Substitutions in a minibinder against an S1 motif domain-containing protein

The target is an S1 motif domain-containing protein from Bacillales.

Target sequence: MRYLQDVQEPGMGTWYFEINEQGIAYRQIVIHDDGSIITSNRKHEQHHFMLAEHPLDPKEPYYEEINQDEFNRLWNQKLVSSAEQWNQTKSKFPVGASVKGYIEAFFPQGTLINLLTQNAVGLVDTALLESLTPVEWMYTGNRVVARVSGYDEINQWVCLAEAAVIGKK

Starting binder sequence: MRRRRRLRPELKGNLLFIYELDDEGEVSGAIYRSRIKDKELYREDGEWVLVYTLPNGTEVTEVVVIDDADLDSFR

Modelled complex:
């Protein structure tokens, strides 16, 4: 992974990206001028889930490369504010539990599922979900059933397995 | 491609924001960001079509939802 900083126009904030070898963004941070921090791992009231859609070219002149420790410091700074809610989420969704939710976003890590409670976010492998789902059902809002398989502590996501889309919301 | 998207674009300078909309027209998913070098908006078969060019020269074509008040941003 490589880590980029992009200083936008005044009023647009400072943007940070974690990209793979193809320039695909996996994590994003936006720090606005007022100090608010928006991270790609969760839905924010005014910004929803936000992640760069198109591959980024680290050679572009508006990028400055930073190291992983700098990116993670900012990321973890934001995640401290949600740590108590994350612990409650893990207690609510223990490994092995059956869960219901709906498709909210398609990220490079997988399909993000709204777990209906406590702003909890689930993660399911998109290729596996697609293999068990009619193509006409792979849309945001459609209902999913799954089983908790673990936790992604980096993103504060509940990992899901045995997932299937069961129809429209 | 396994999903259809209803997309509302917003252009602020050379930064293109893409909002994914639900059936009721509310933002329901990720807000995407792209730097762009160029854009063109045209009407085809009763729909708005946005073509935009990424910094590497790649063209992207999207069917979009645009309110009349926002059209000037894309001309």
């Amino acid at each position: 992974m490589r880590y980029l900083q992009d200083v936008q126009e005044p009023g647009m904030g400072t943007w940070y990206f974690e990209i793979n070898e193809q320039g695909i963004a996996y994590r994003q941070i936006v720090i606005h001028d007022d100090g608010s921090i928006i991270t790609s791992n969760r839905k924010h009231e005014q910004h929803h889930f936000m992640l760069a859609e198109h591959p980024l070219d680290p050679k572009e002149p508006y990028y400055e490369e930073i190291n992983q420790d700098e990116f993670n410091r900012l990321w973890n700074q934001k995640l401290v504010s949600s740590a108590e809610q994350w612990n409650q989420t893990k207690s609510k969704f223990p490994v092995g539990a059956s869960v219901k939710g709906y498709i909210e976003a398609f990220f490079p890590q997988g399909t993000l599922i709204n777990l209906l409670t406590q702003n909890a976010v689930g993660l399911v492998d998109t290729a596996l979900l697609e293999s068990l789902t009619p193509v006409e059902w792979m849309y945001t809002g459609n209902r999913v059933v799954a089983r908790v398989s673990g936790y992604d502590e980096i993103n504060q996501w509940v990992c899901l397995a045995e997932a299937a889309v069961i129809g429209k919301k | 491609m396994r999903r259809r998207r209803r997309l509302r674009p917003e252009l602020k300078g050379n930064l293109l924001f893409i909002y994914e909309l639900d059936d009721e027209g509310e933002v329901s998913g990720a807000i995407y960001r792209s730097r762009i070098k160029d854009k063109e908006l045209y009407r085809e078969d009763g729909e708005w079509v946005l073509v935009y060019t990424l910094p590497n020269g790649t063209e992207v074509t999207e069917v979009v939802v645009i309110d009349d008040a926002d059209l000037d941003s894309f001309r």

All structures and outcomes here are computed, not measured, and may not reflect real binding.

1. Do R3I and V60T bring about stronger predicted binding than that of the starting design, the first incumbent? Result: No, predicted binding weakens greatly. In the incumbent, loop residue R3 rests against target F106 and Y139, and strand residue V60 against target H54. The mutant has no reliable placement, so lost reach at 3 and added polarity at 60 are only possible causes.

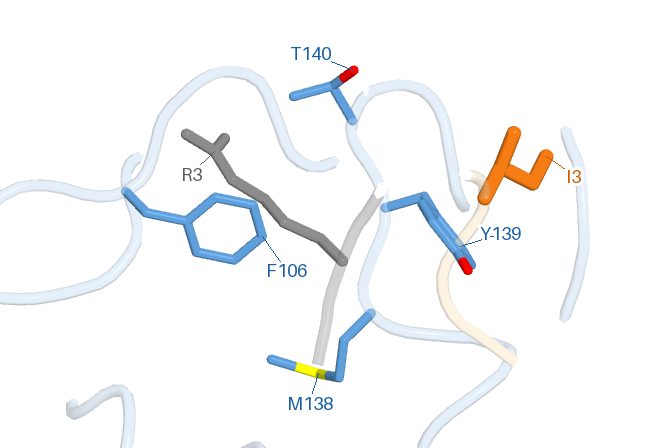
R3I near target F106 and Y139, overlaid on the earlier pose, with the old side chain gray, the new one orange and target residues blue. Only one of the repeated predictions is pictured each time, with dashes for its possible hydrogen bonds; the text counts only contacts that most of the models share.

2. Compared with the incumbent, does the F17H, A30F, I31L, Y32R mutant have improved binding? Result: No, predicted binding declines sharply. These strand positions normally meet target M12 and W15 (from F17), F49 (from A30), H47, H48 and M50 (from I31) and E53 (from Y32). Binder I31 also pairs its backbone with target F49. Reshaping so much of this surface may disturb the pairing, but the mutant's pose is too uncertain to tell.

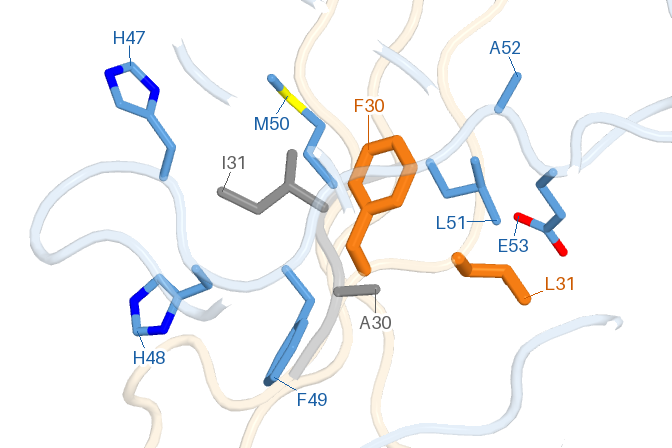
I31L and A30F overlaid on the earlier pose, beside target H47, F49 and M50.

3. Would F17W with I31L disrupt binding? Result: Yes, severe disruption is predicted, and no dependable complex emerges. Both substitutions stay hydrophobic, but tryptophan needs more room beside target M12 and W15, and leucine gives up the beta branching that suits a strand. Either could matter.

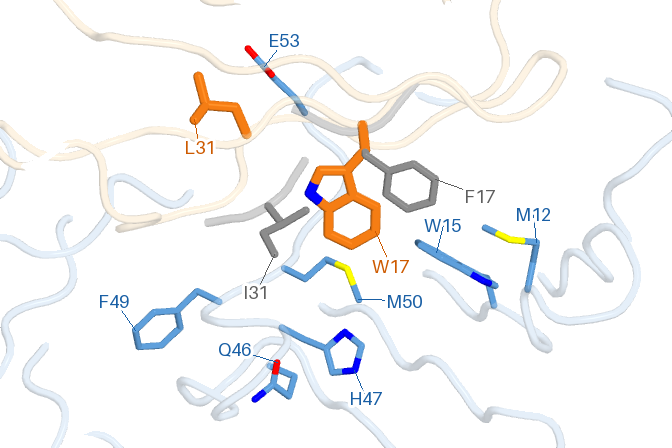
I31L and F17W overlaid on the earlier pose, near target M12, W15 and M50.

4. Is complex formation favoured or disfavoured by Y52W with L54E? Result: Strongly disfavoured in the model. Both original strand residues lie against target H54, and binder Y52 hydrogen bonds to it. The mutant cannot be placed with confidence; removing the hydroxyl and putting a charge in place of leucine plausibly spoils this cradle.

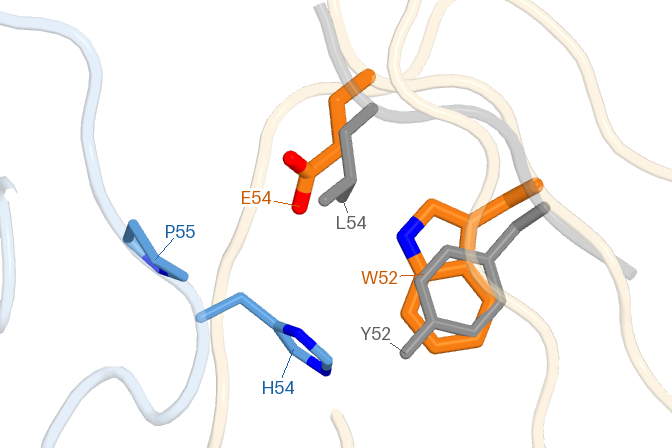
Y52W and L54E beside target H54 and P55.

5. In which direction do R35H and V60F shift predicted affinity? Result: Steeply downward. On its strand, binder R35 forms a salt bridge with target D6 and leans on target Y62. Histidine is shorter and mostly neutral, while phenylalanine at 60 could crowd target H54. Without a credible pose, both explanations remain conjecture.

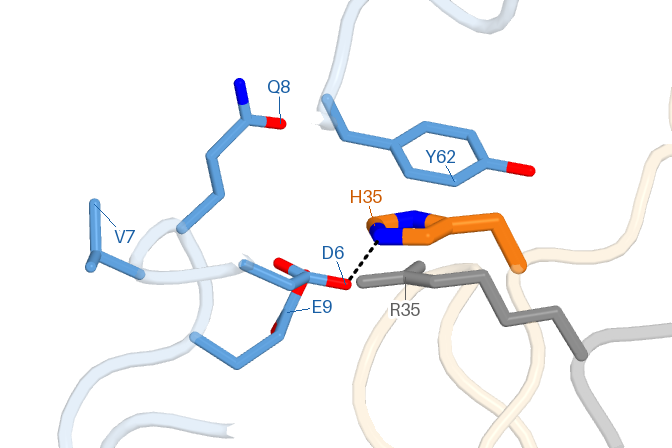
R35H near target D6, E9 and Y62.

6. How does the A30Y, R35F mutant bind compared with the incumbent? Result: It is expected to bind far more weakly, and its position is unresolved. Phenylalanine cannot maintain the salt bridge to target D6, and tyrosine may be too large where alanine fits against target F49.

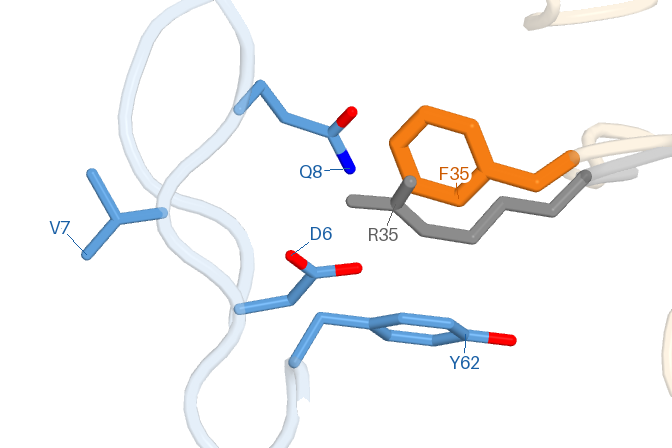
R35F overlaid on the earlier pose, near target D6 and Y62.

7. Do I18L and S34V bring about stronger binding than the incumbent's? Result: Yes, stronger binding is predicted. Binder S34 only grazes target H54, whereas V34 packs against both target E53 and H54. Strand position 18 has no steady contact before or after. Valine's added surface and liking for strands offer a likely explanation, though it is not tested alone. Both substitutions enter the incumbent.

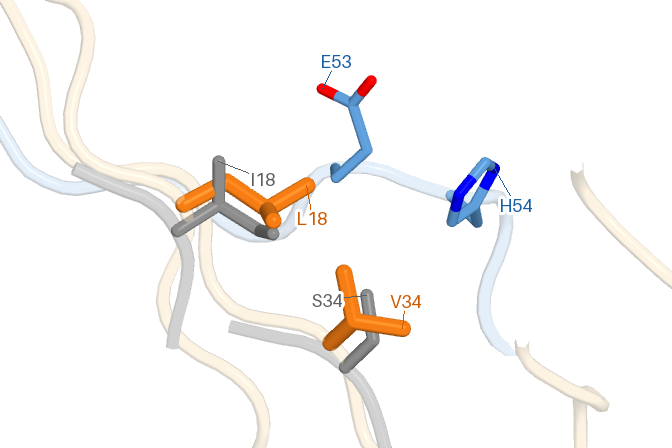
S34V and I18L with target E53 and H54.

8. Does the V27Q, S28Y, I31T, Y52E mutant improve on the incumbent's binding? Result: No, predicted binding falls a long way, leaving no trustworthy pose. In the binder's loop, V27 packs against target H48 and S28 skims target K43, E104 and T140. On the strands, I31 meets target H47, H48 and M50, and Y52 holds target H54. Crowding at 28 or loss of the tyrosine at 52 could be responsible, but the four changes cannot be separated.

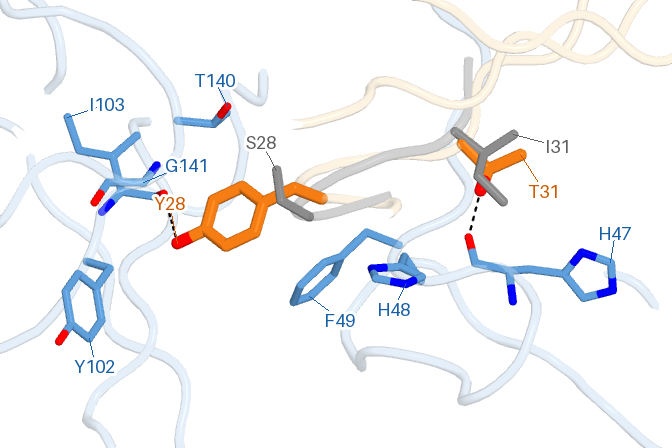
I31T and S28Y near target H47, H48, F49 and T140.

9. Would R4P, N14K, S28A and I31T together disrupt binding? Result: No, they enhance predicted binding. Binder T31 keeps the backbone pairing with target F49 and L51 and adds a hydrogen bond to the backbone of target H47. Threonine is beta branched like isoleucine but offers a hydroxyl, and evidently I31T need not be harmful.

In the loops, K14 now lies against target E9, where asparagine only brushed target Q8; P4 retains contact with target Y139, and A28 stays peripheral. Binder Y19 also gains a hydrogen bond to target H47. All four substitutions are kept, with none singled out as the cause.

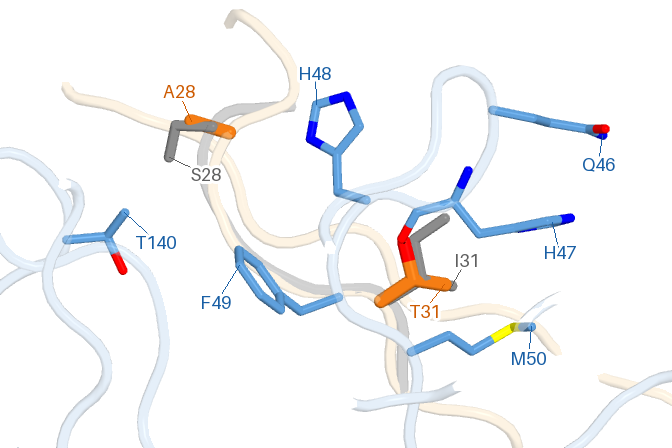
I31T and S28A near target H47, H48, M50 and T140.

10. Is complex formation favoured or disfavoured by R3Y, Y19H, E20D and V65F? Result: Heavily disfavoured, by prediction. Binder R3 had been touching target F106, and Y19 bonding to target H47; E20 and V65 have little or no contact. The shorter histidine might miss target H47, but no reliable pose is available to check.

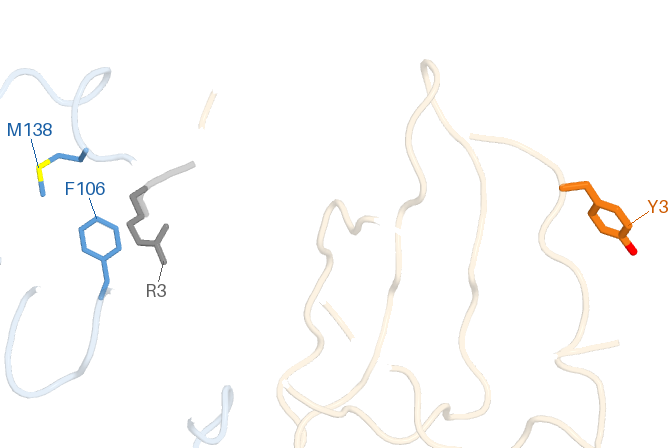
R3Y overlaid on the earlier pose, beside target F106 and M138.

11. Which way do K14E and Y32L shift predicted affinity? Result: Downward, by a large margin. Binder position 14 loses its contact with target E9, as might be expected when two negative charges meet. L32 still touches target E53, but the backbone hydrogen bond between binder G29 and target F49 disappears, despite a new one between binder V27 and target H48. Charge repulsion and altered strand pairing may both contribute.

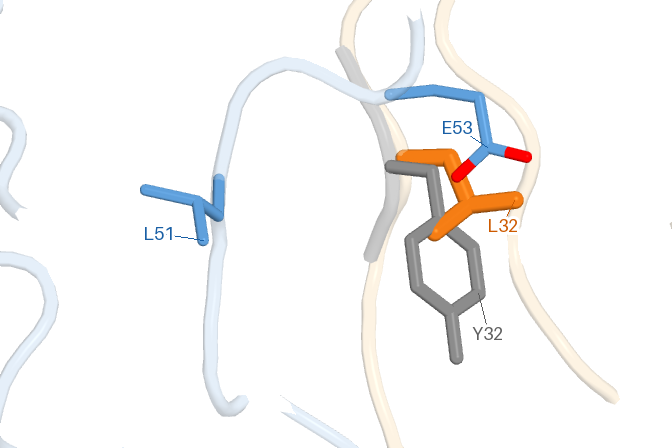
Y32L beside target L51 and E53.

12. How does the R3Y, R6N mutant bind relative to the incumbent? Result: Far more weakly, according to the model, which finds no convincing placement. Binder R3 contacts target F106, while R6, on the first strand, has no steady partner. Removing two positive charges may reduce attraction to this acidic target, though contacts alone do not explain the drop.

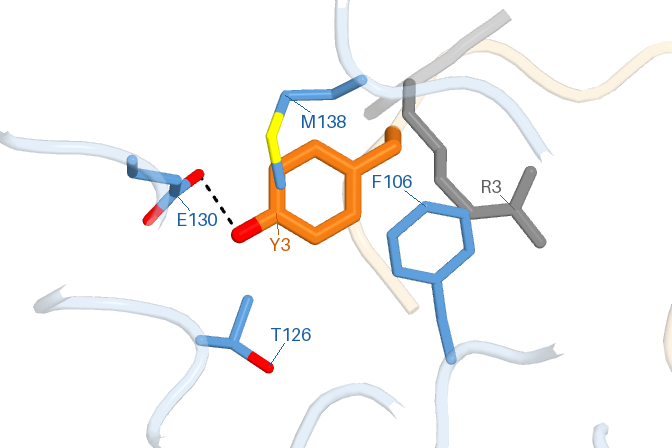
R3Y near target F106, E130 and M138.

13. Do V60T and E62N bring about stronger binding than the incumbent's? Result: No, predicted binding is much weaker and the pose uncertain. Asparagine at binder strand position 62 removes a negative charge close to target E53, which ought to help. Suspicion therefore leans toward the polar threonine facing target H54, also present in mutant 1, but neither case isolates it.

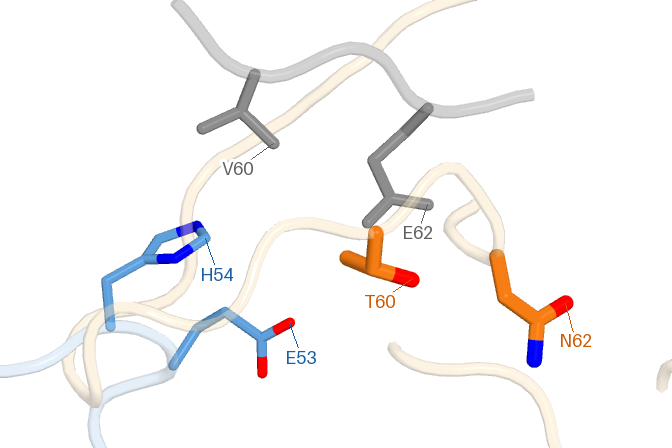
V60T and E62N overlaid on the earlier pose, beside target E53 and H54.

14. Compared with the incumbent, is binding improved by E20N with E62K? Result: Yes, predicted binding improves. Binder K62 replaces a like-charge encounter with a salt bridge to target E53, a plausible source of the gain. N20 has no steady contact, where glutamate grazed target T140. Elsewhere, binder R2 picks up target F106, M138 and a salt bridge to E130, while binder R3 and P4 lose packing and Y19 loses its hydrogen bond. Both substitutions carry forward.

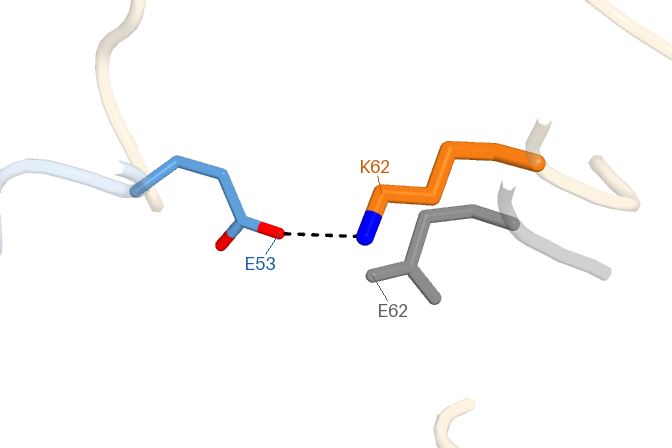
E62K beside target E53.

15. Would R33K with V60Y disrupt binding? Result: Yes, predicted binding suffers greatly. On the pairing strand, binder K33 preserves the backbone bonds and the packing against target W15 and F17, but loses the salt bridge to target D6. Binder R35 also loses its bridge to target E9, while Y60 still touches target H54. Arginine's longer, forked tip may be needed to reach target D6, although the tyrosine could share the blame.

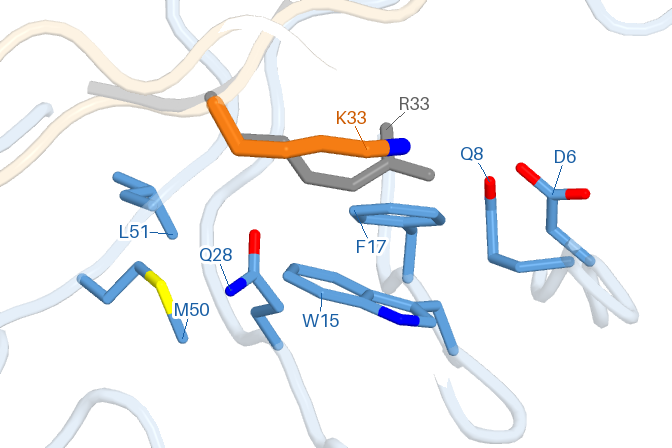
R33K near target D6, W15 and F17.

The best design is mutant 14, carrying R4P, N14K, I18L, E20N, S28A, I31T, S34V and E62K. It has a confidently modelled interface and is predicted to bind far better than the start.

Final binder sequence: MRRPRRLRPELKGKLLFLYNLDDEGEVAGATYRVRIKDKELYREDGEWVLVYTLPNGTEVTKVVVIDDADLDSFR

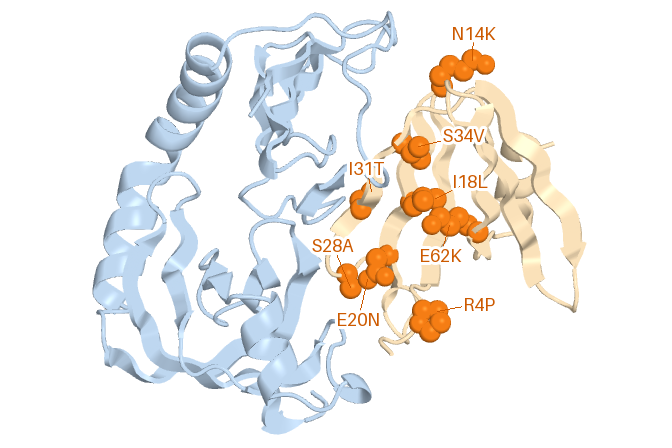
The final complex, with the target pale blue, the binder pale orange and side chains that differ from the start as orange spheres.

The predictions favour a binder whose G29, T31 and R33 pair their backbones with target F49, L51 and E53. Along this stretch they favour a small residue at binder 30, threonine at 31 reaching target H47, tyrosine at 32 and valine at 34. Binder F17 covers target M12, W15 and M50, while binder Y52, L54 and V60 surround target H54.

Positive side chains suit the target's acidic groups: binder R33 and R35 for target D6, K14 and R35 for target E9, R5 and K62 for target E53, and R2 for target E130.

The models argue against acids facing target E9 or E53, bulky rings at binder 30, and replacing binder R3, F17, R33, R35, Y52 or V60. Every mutant combines substitutions, so these preferences at individual positions remain inferences.